The site on small ribosomal subunit protein bS6 from Planctomycetota posed a problem of mixed chemistry. Leucine and isoleucine side chains lay among charged groups and a glycine-rich loop, so a binder had to cover nonpolar surface without stranding the polar atoms beside it. All structures and binding changes described here were computational predictions, not observations.

Target sequence: MLQTGTYEGMFVLEPTLAGKDWNKVVEHVHGLATKHGAEILASNKWGDRKLAYEIGGHKRGAYMLLYFKGDTQLVTKIDREAQLSDIVLRHVLVRVEAVPPPEEQVAPVPPSAADRK

Starting nanobody: EVQLQASGGGLVQAGGSLRLSCAASRSLSDFKVMGWYRQAPGKQRELVASIWRSGYTRYPDSVKGRFAISRDNAENTVYLQMNSLKPEDTAVYYCNTTTLRLRNFWGQGTQVTVSS

Here is the predicted structure of the unmutated complex.
Amino acid sequence: MLQTGTYEGMFVLEPTLAGKDWNKVVEHVHGLATKHGAEILASNKWGDRKLAYEIGGHKRGAYMLLYFKGDTQLVTKIDREAQLSDIVLRHVLVRVEAVPPPEEQVAPVPPSAADRK
Amino acid sequence: EVQLQASGGGLVQAGGSLRLSCAASRSLSDFKVMGWYRQAPGKQRELVASIWRSGYTRYPDSVKGRFAISRDNAENTVYLQMNSLKPEDTAVYYCNTTTLRLRNFWGQGTQVTVSS
């Protein structure tokens, strides 16, 4: 029996392309999910931020918060697609009960000293 | 667990060339990115080249045009061709990978010494 879940995805993206053509990057990330039948519920640009540690020489990344709904079996496929993408530097997918209100989807104050006041 | 074995360092005259090799204990298809870093005495470790799954490469300006990263998937090996070497390139060179599961692994260094 197919089961539907709601998922939160935090995506850390290649910052040069994200800065140059954000719409292309959004299209790519959304496509990772929609090509497997997921429905995008919300998508938020969190912007360019310092990484906790570099990957492949990138010390910064462009962060995107995504909420999507789909078959629970497709999450493994989306996870694999994100792993293989050169545009996605890092990602975390978590099952959630519901998409939070829009005001809770904005970038939080990061724990890093660089972003504290 | 990933083991990376760097080799090919040595002593070379300024203007010379060296080729470094980094043999991996697993298929290169398990990696998101592989790269070469260097650390000179009293300095921070810095990237000198990276290669991504698509074949995309990155270089800092200090080595761009002189260094070239490449790979041989059949041999599970990544190479760094270093041309037009300068005394400022003297350092211990390390290879590194970030796996698809975002685990980082470092090889032991290989010394490159460029004499004037």

Numbering runs sequentially along each chain, not by an antibody convention. In the starting model, binder Lys32 in CDR1 hydrogen-bonded to the target backbone, and binder Trp52 in CDR2 lay against the target's Ile55–His58 loop. Binder Arg53 and Leu100 both met the helical target residue Leu84. Each variant was built on the incumbent, the best design so far, and compared with it.

## Variant 1: L100Y

L100Y, within CDR3 of the binder, was predicted to strongly disfavor binding. Leu100 had packed against target Leu84, an aliphatic pairing that buries nonpolar surface. With tyrosine, no reliable complex emerged. The larger, rigid ring may have fitted poorly beside the helix.

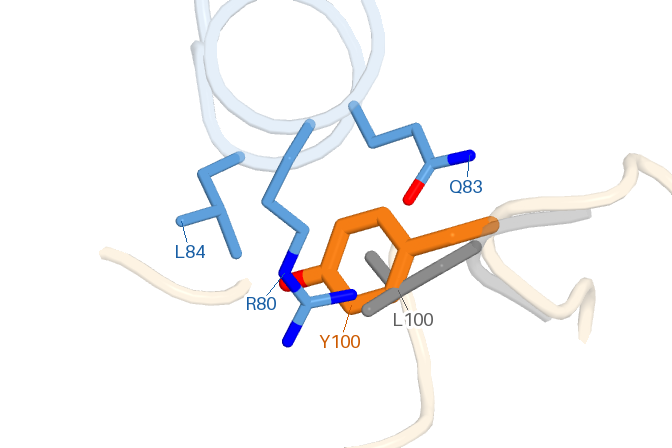
L100Y near target Arg80, Gln83 and Leu84, with the old side chain gray, the new one orange and target residues blue. Only one of the repeated predictions is pictured each time, with dashes for its possible hydrogen bonds; some don't hold up in repeat predictions, and the text doesn't count them.

## Variant 2: T98I

Predicted binding after T98I was essentially unchanged. Binder Thr98, in CDR3, had rested against target Ile55. Isoleucine kept that contact and also reached target Tyr53, but the added nonpolar packing brought no evident benefit. The change was not kept.

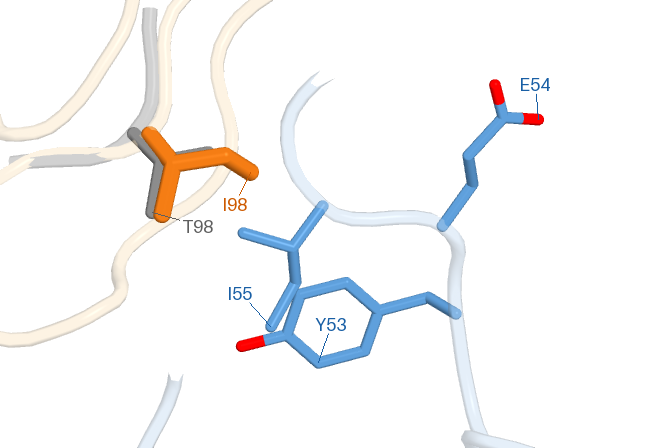
T98I with target Tyr53, Glu54 and Ile55.

## Variant 3: S54G

The S54G variant was predicted to bind about as well as the incumbent. Binder Ser54, in CDR2, had hydrogen-bonded to target Asp86 through both backbone and hydroxyl. Glycine retained the backbone bond, suggesting that the hydroxyl contributed little. Serine stayed.

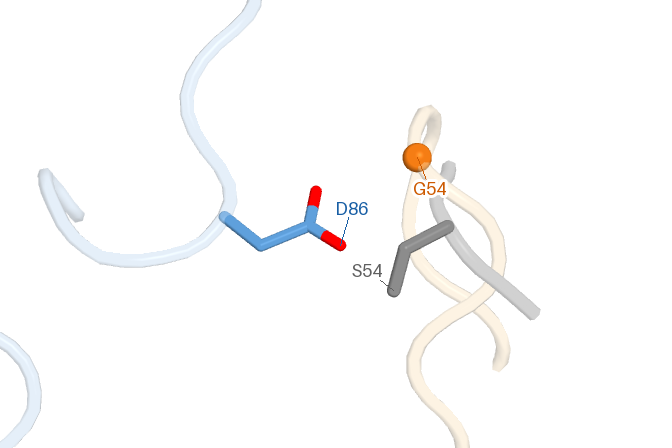
S54G beside target Asp86.

## Variant 4: R58S

With R58S, the predicted affinity fell. Binder Arg58, in CDR2, had packed against target His58, and the serine variant could not be placed with confidence. Serine was probably too short to cover the imidazole ring as arginine had.

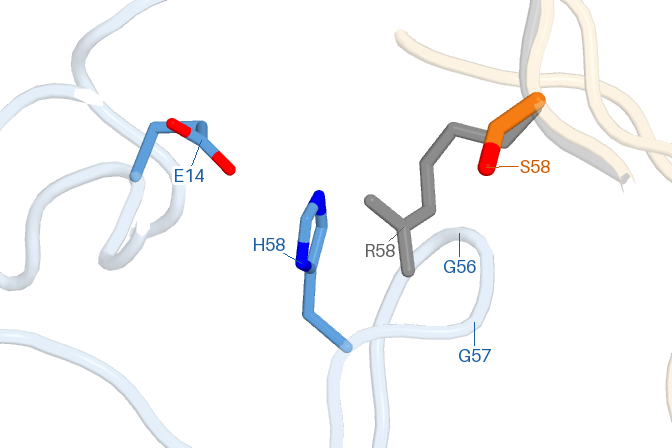
R58S laid onto the earlier design's pose, with target Glu14, Gly56, Gly57 and His58.

## Variant 5: W52Y and L100Q

W52Y and L100Q were made together, and predicted binding worsened sharply. Binder Trp52 had spanned target Ile55, Gly56, His58, Asp86 and Leu89, while Leu100 had met target Leu84. No trustworthy arrangement remained. A smaller ring and a polar amide could each have weakened nonpolar packing, but this variant could not separate them.

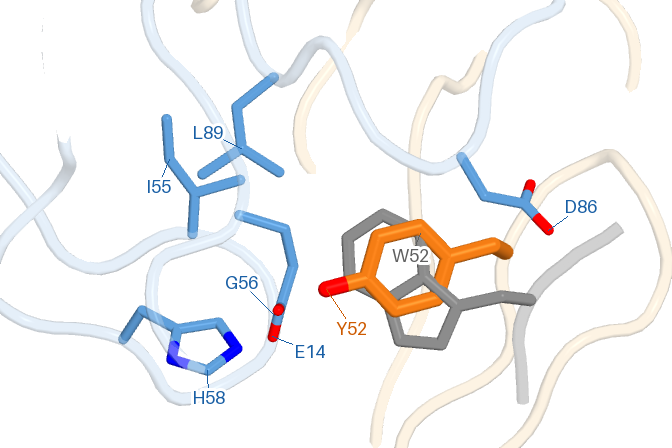
W52Y among target Glu14, Ile55, Gly56, His58, Asp86 and Leu89.

## Variant 6: L100T

Swapped into the incumbent, L100T impaired predicted binding, though less than tyrosine had. The contact of binder Leu100 with target Leu84 gave way to an uncertain pose. Threonine is shorter and more polar, so excess bulk could not be the only hazard at this position.

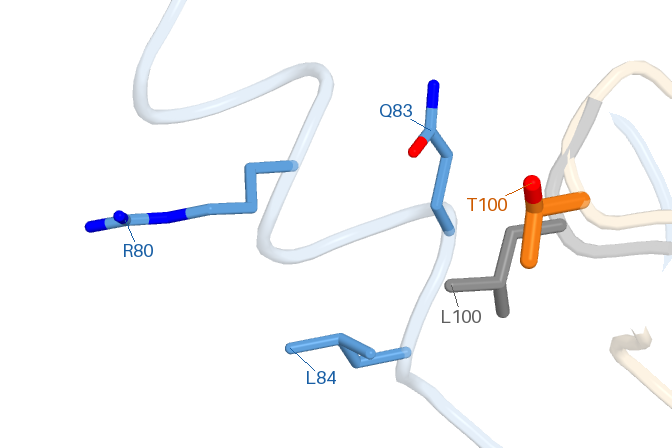
L100T near target Arg80, Gln83 and Leu84.

## Variant 7: L100F

L100F was predicted to disfavor binding heavily. Replacing the binder leucine beside target Leu84 again left no dependable model. Phenylalanine lacks tyrosine's hydroxyl yet fared similarly, so hydrophobicity alone was not enough. Leucine's size and branched shape seemed to matter.

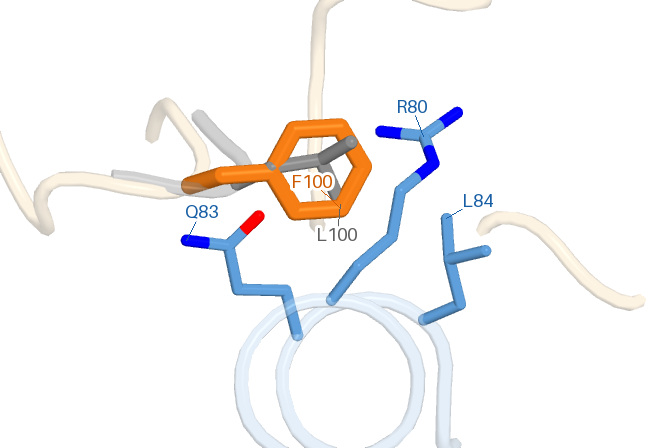
L100F near target Arg80, Gln83 and Leu84.

## Variant 8: S50D and R53Q

Computed binding after S50D and R53Q was greatly reduced. In CDR2, binder Ser50 had packed on target Gly56 and hydrogen-bonded to its backbone, and Arg53 had lain against target Leu84. The new placement was unresolved. Aspartate may have buried a charge against the loop, but neither change could be blamed individually.

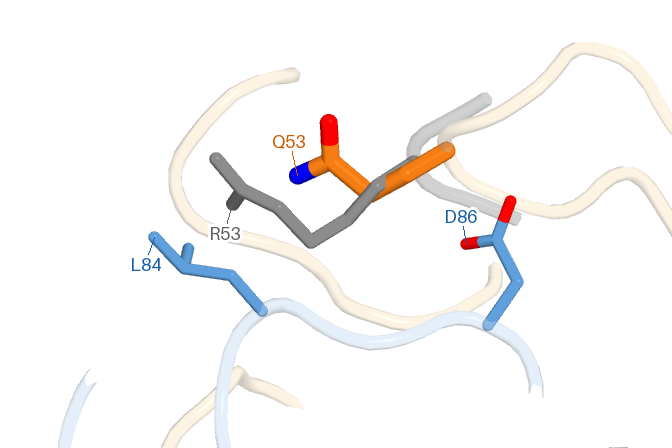
R53Q with target Leu84 and Asp86.

## Variant 9: K32Q

The K32Q variant was predicted to bind far worse. Binder Lys32 had hydrogen-bonded to the backbone of target Ala82, Gln83, Ser85 and Val88 while packing on Leu89. Glutamine gave no credible complex. Carbonyls at the end of a helix suit an ammonium group, and a shorter, neutral amide probably could not substitute.

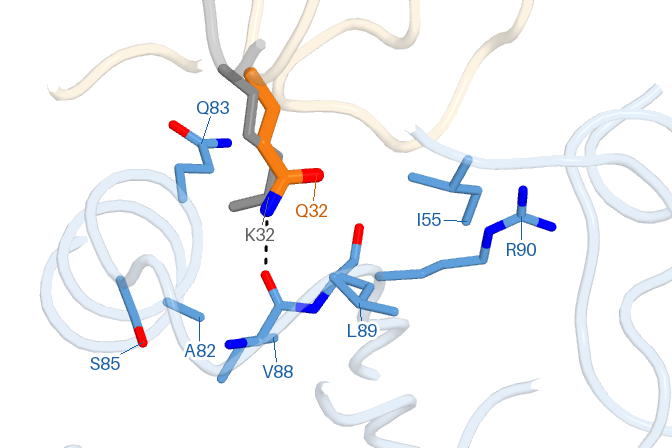
K32Q among target Ile55, Ala82, Gln83, Ser85, Val88, Leu89 and Arg90.

## Variant 10: W52Y

With W52Y alone, the predicted affinity fell steeply, and the pose was indeterminate. Tyrosine likely could not reproduce the reach of the binder's indole from the target's Ile55–His58 loop to Leu89. This change was enough to account for the loss in variant 5, leaving the effect of L100Q unknown.

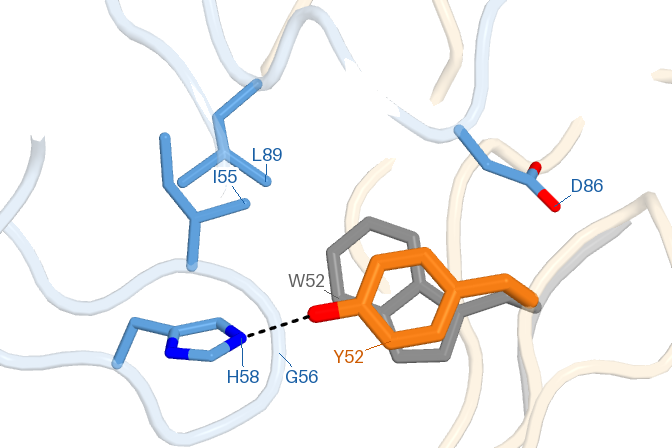
W52Y among target Ile55, Gly56, His58, Asp86 and Leu89.

## Variant 11: R53N

For R53N, predicted binding held. Asparagine only grazed target Leu84, where arginine had packed, and binder Ser54 lost its backbone bond to target Asp86. Meanwhile binder Arg101 gained a salt bridge to target Asp79, and the backbone of binder Leu102 hydrogen-bonded to target Tyr53. Gains and losses may have cancelled. The incumbent stood.

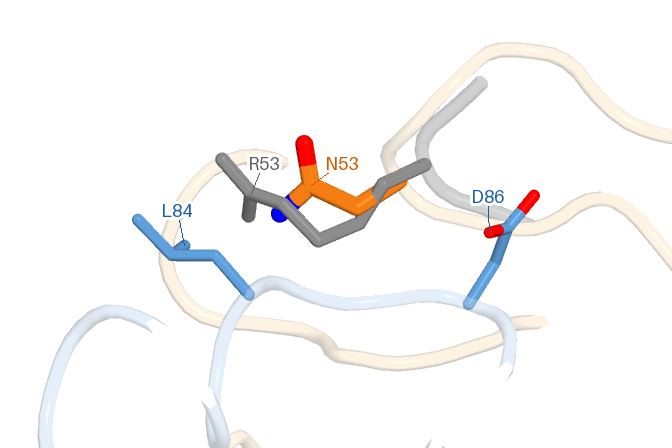
R53N with target Leu84 and Asp86.

## Variant 12: R53K

Introduced into the incumbent, R53K impaired predicted binding. Binder Arg53 had packed on target Leu84, whereas the lysine variant had no well-defined position on the target. Both residues are long and cationic, and the contacts did not explain the loss.

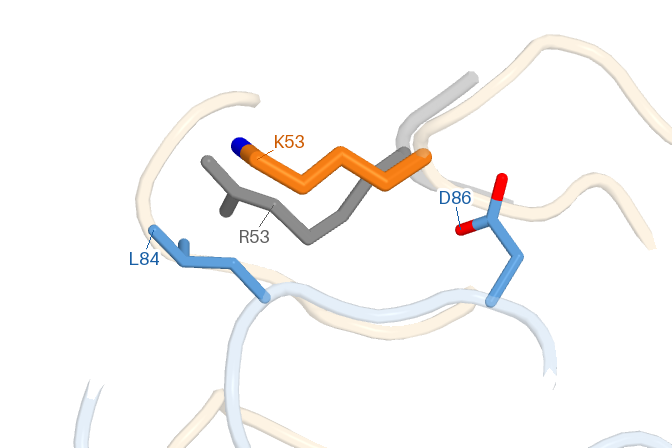
R53K with target Leu84 and Asp86.

## Variant 13: R53Y

R53Y was predicted to favor binding. Tyrosine kept the packing on target Leu84, perhaps offering it a broader nonpolar face, and the backbone of binder Leu102 gained a hydrogen bond to target Tyr53. However, hydrogen bonds were lost from binder Lys32 to target Ala82, binder Tyr37 to target Glu54, and binder Ser50 to target Gly56. The contacts therefore explained the gain only partly. This variant became the incumbent.

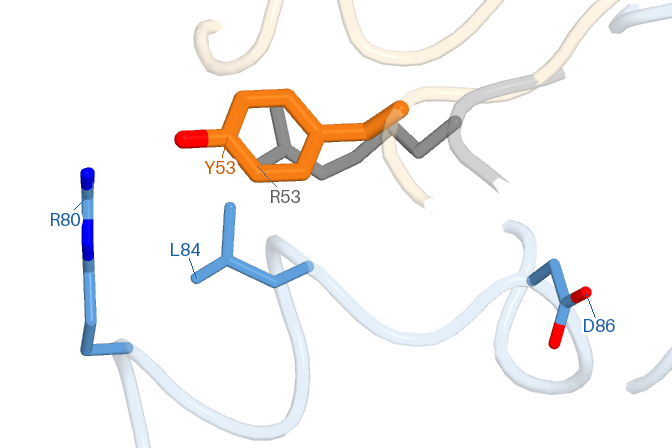
R53Y with target Arg80, Leu84 and Asp86.

## Variant 14: Y56H and T98E

Predicted binding after Y56H and T98E improved. In CDR2, binder Tyr56 had packed on target Asp86, which histidine scarcely reached. Binder Glu98 preserved threonine's contact with target Ile55 and added a salt bridge to Arg90, a pairing unavailable to the isoleucine tried earlier.

Binder Lys32 and Tyr37 also recovered their bonds to target Ala82 and Glu54, respectively, and binder Val33 gained packing on target Ile55. The salt bridge was a plausible contributor, but neither change was tested alone. Both were carried forward.

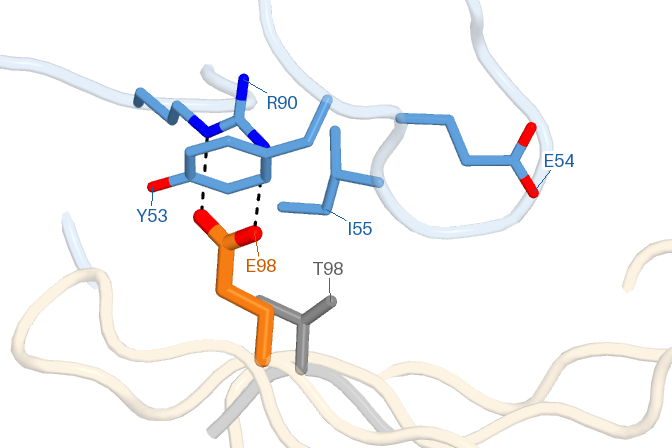
T98E with target Tyr53, Glu54, Ile55 and Arg90.

## Variant 15: Y53K

The Y53K variant was predicted to bind better. Binder Tyr53 had packed on target Leu84, and lysine lay along both Gln83 and Leu84. Binder His56 settled against target Asp86, and binder Glu98 added packing on target Arg90. Binder Leu100 lost its Leu84 contact and a backbone hydrogen bond to target Gln83.

Lysine had fared worse at this position in variant 12, so its value apparently depended on the background, which now included binder His56 and Glu98. This variant became the incumbent.

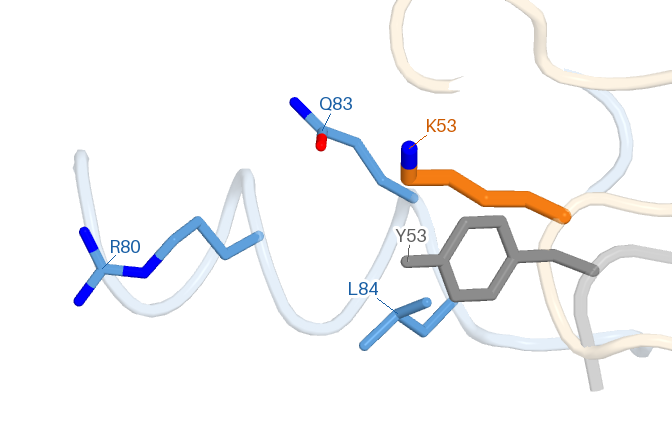
Y53K with target Arg80, Gln83 and Leu84.

## Variant 16: N104Q

With N104Q, the predicted affinity stayed about where it was. Binder Asn104, in CDR3, had only brushed target Glu54. The longer glutamine hydrogen-bonded to that residue's backbone and packed on target Tyr53. These contacts may merely have offset the cost of ordering a flexible side chain. The change was not kept.

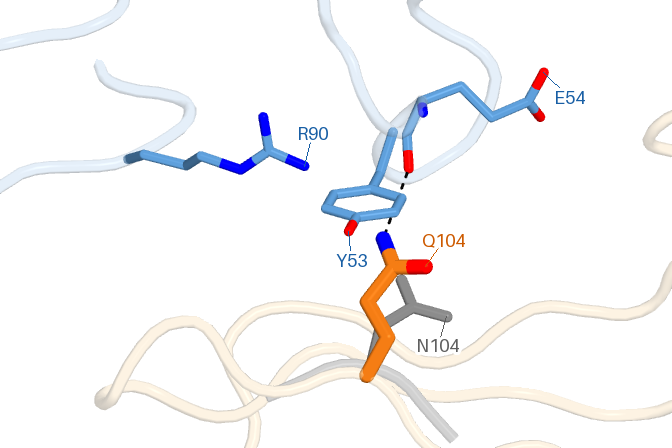
N104Q with target Tyr53, Glu54 and Arg90.

## The final design

Variant 15 was the best overall, carrying R53K, Y56H and T98E relative to the start. It was predicted to bind far better than the starting nanobody, with a confidently modelled interface.

Final sequence: EVQLQASGGGLVQAGGSLRLSCAASRSLSDFKVMGWYRQAPGKQRELVASIWKSGHTRYPDSVKGRFAISRDNAENTVYLQMNSLKPEDTAVYYCNTETLRLRNFWGQGTQVTVSS

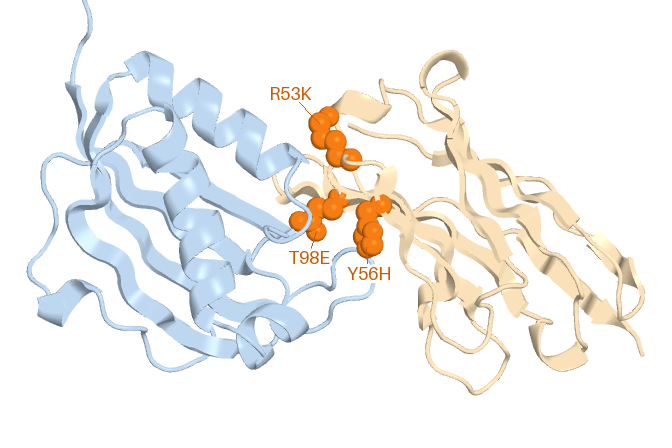
The whole final complex, with the target pale blue, the binder pale orange and the side chains that differ from the start as orange spheres.

## What the target wanted

The predictions favored a binder anchored by Lys32, bonding to the target backbone around Ala82–Val88, and Trp52, spreading a broad aromatic surface from the target's Ile55–His58 loop to Leu89. They also favored the long Arg58 against target His58 and the aliphatic Leu100 beside the helix. Binder Val33, Tyr37, Leu47 and Ser50 lined the target's Glu54–Gly57 stretch, though none was varied alone.

The best combination placed binder Glu98 against target Arg90, binder His56 by target Asp86, and binder Lys53 along target Gln83 and Leu84. Position 53 depended on context, with lysine favored only in the later background.

The predictions argued against glutamine at binder position 32, tyrosine at 52, serine at 58, aromatics or threonine at 100, and S50D paired with R53Q. Extra contacts from Ile98 or Gln104 earned no predicted advantage, and the hydroxyl of binder Ser54 appeared dispensable.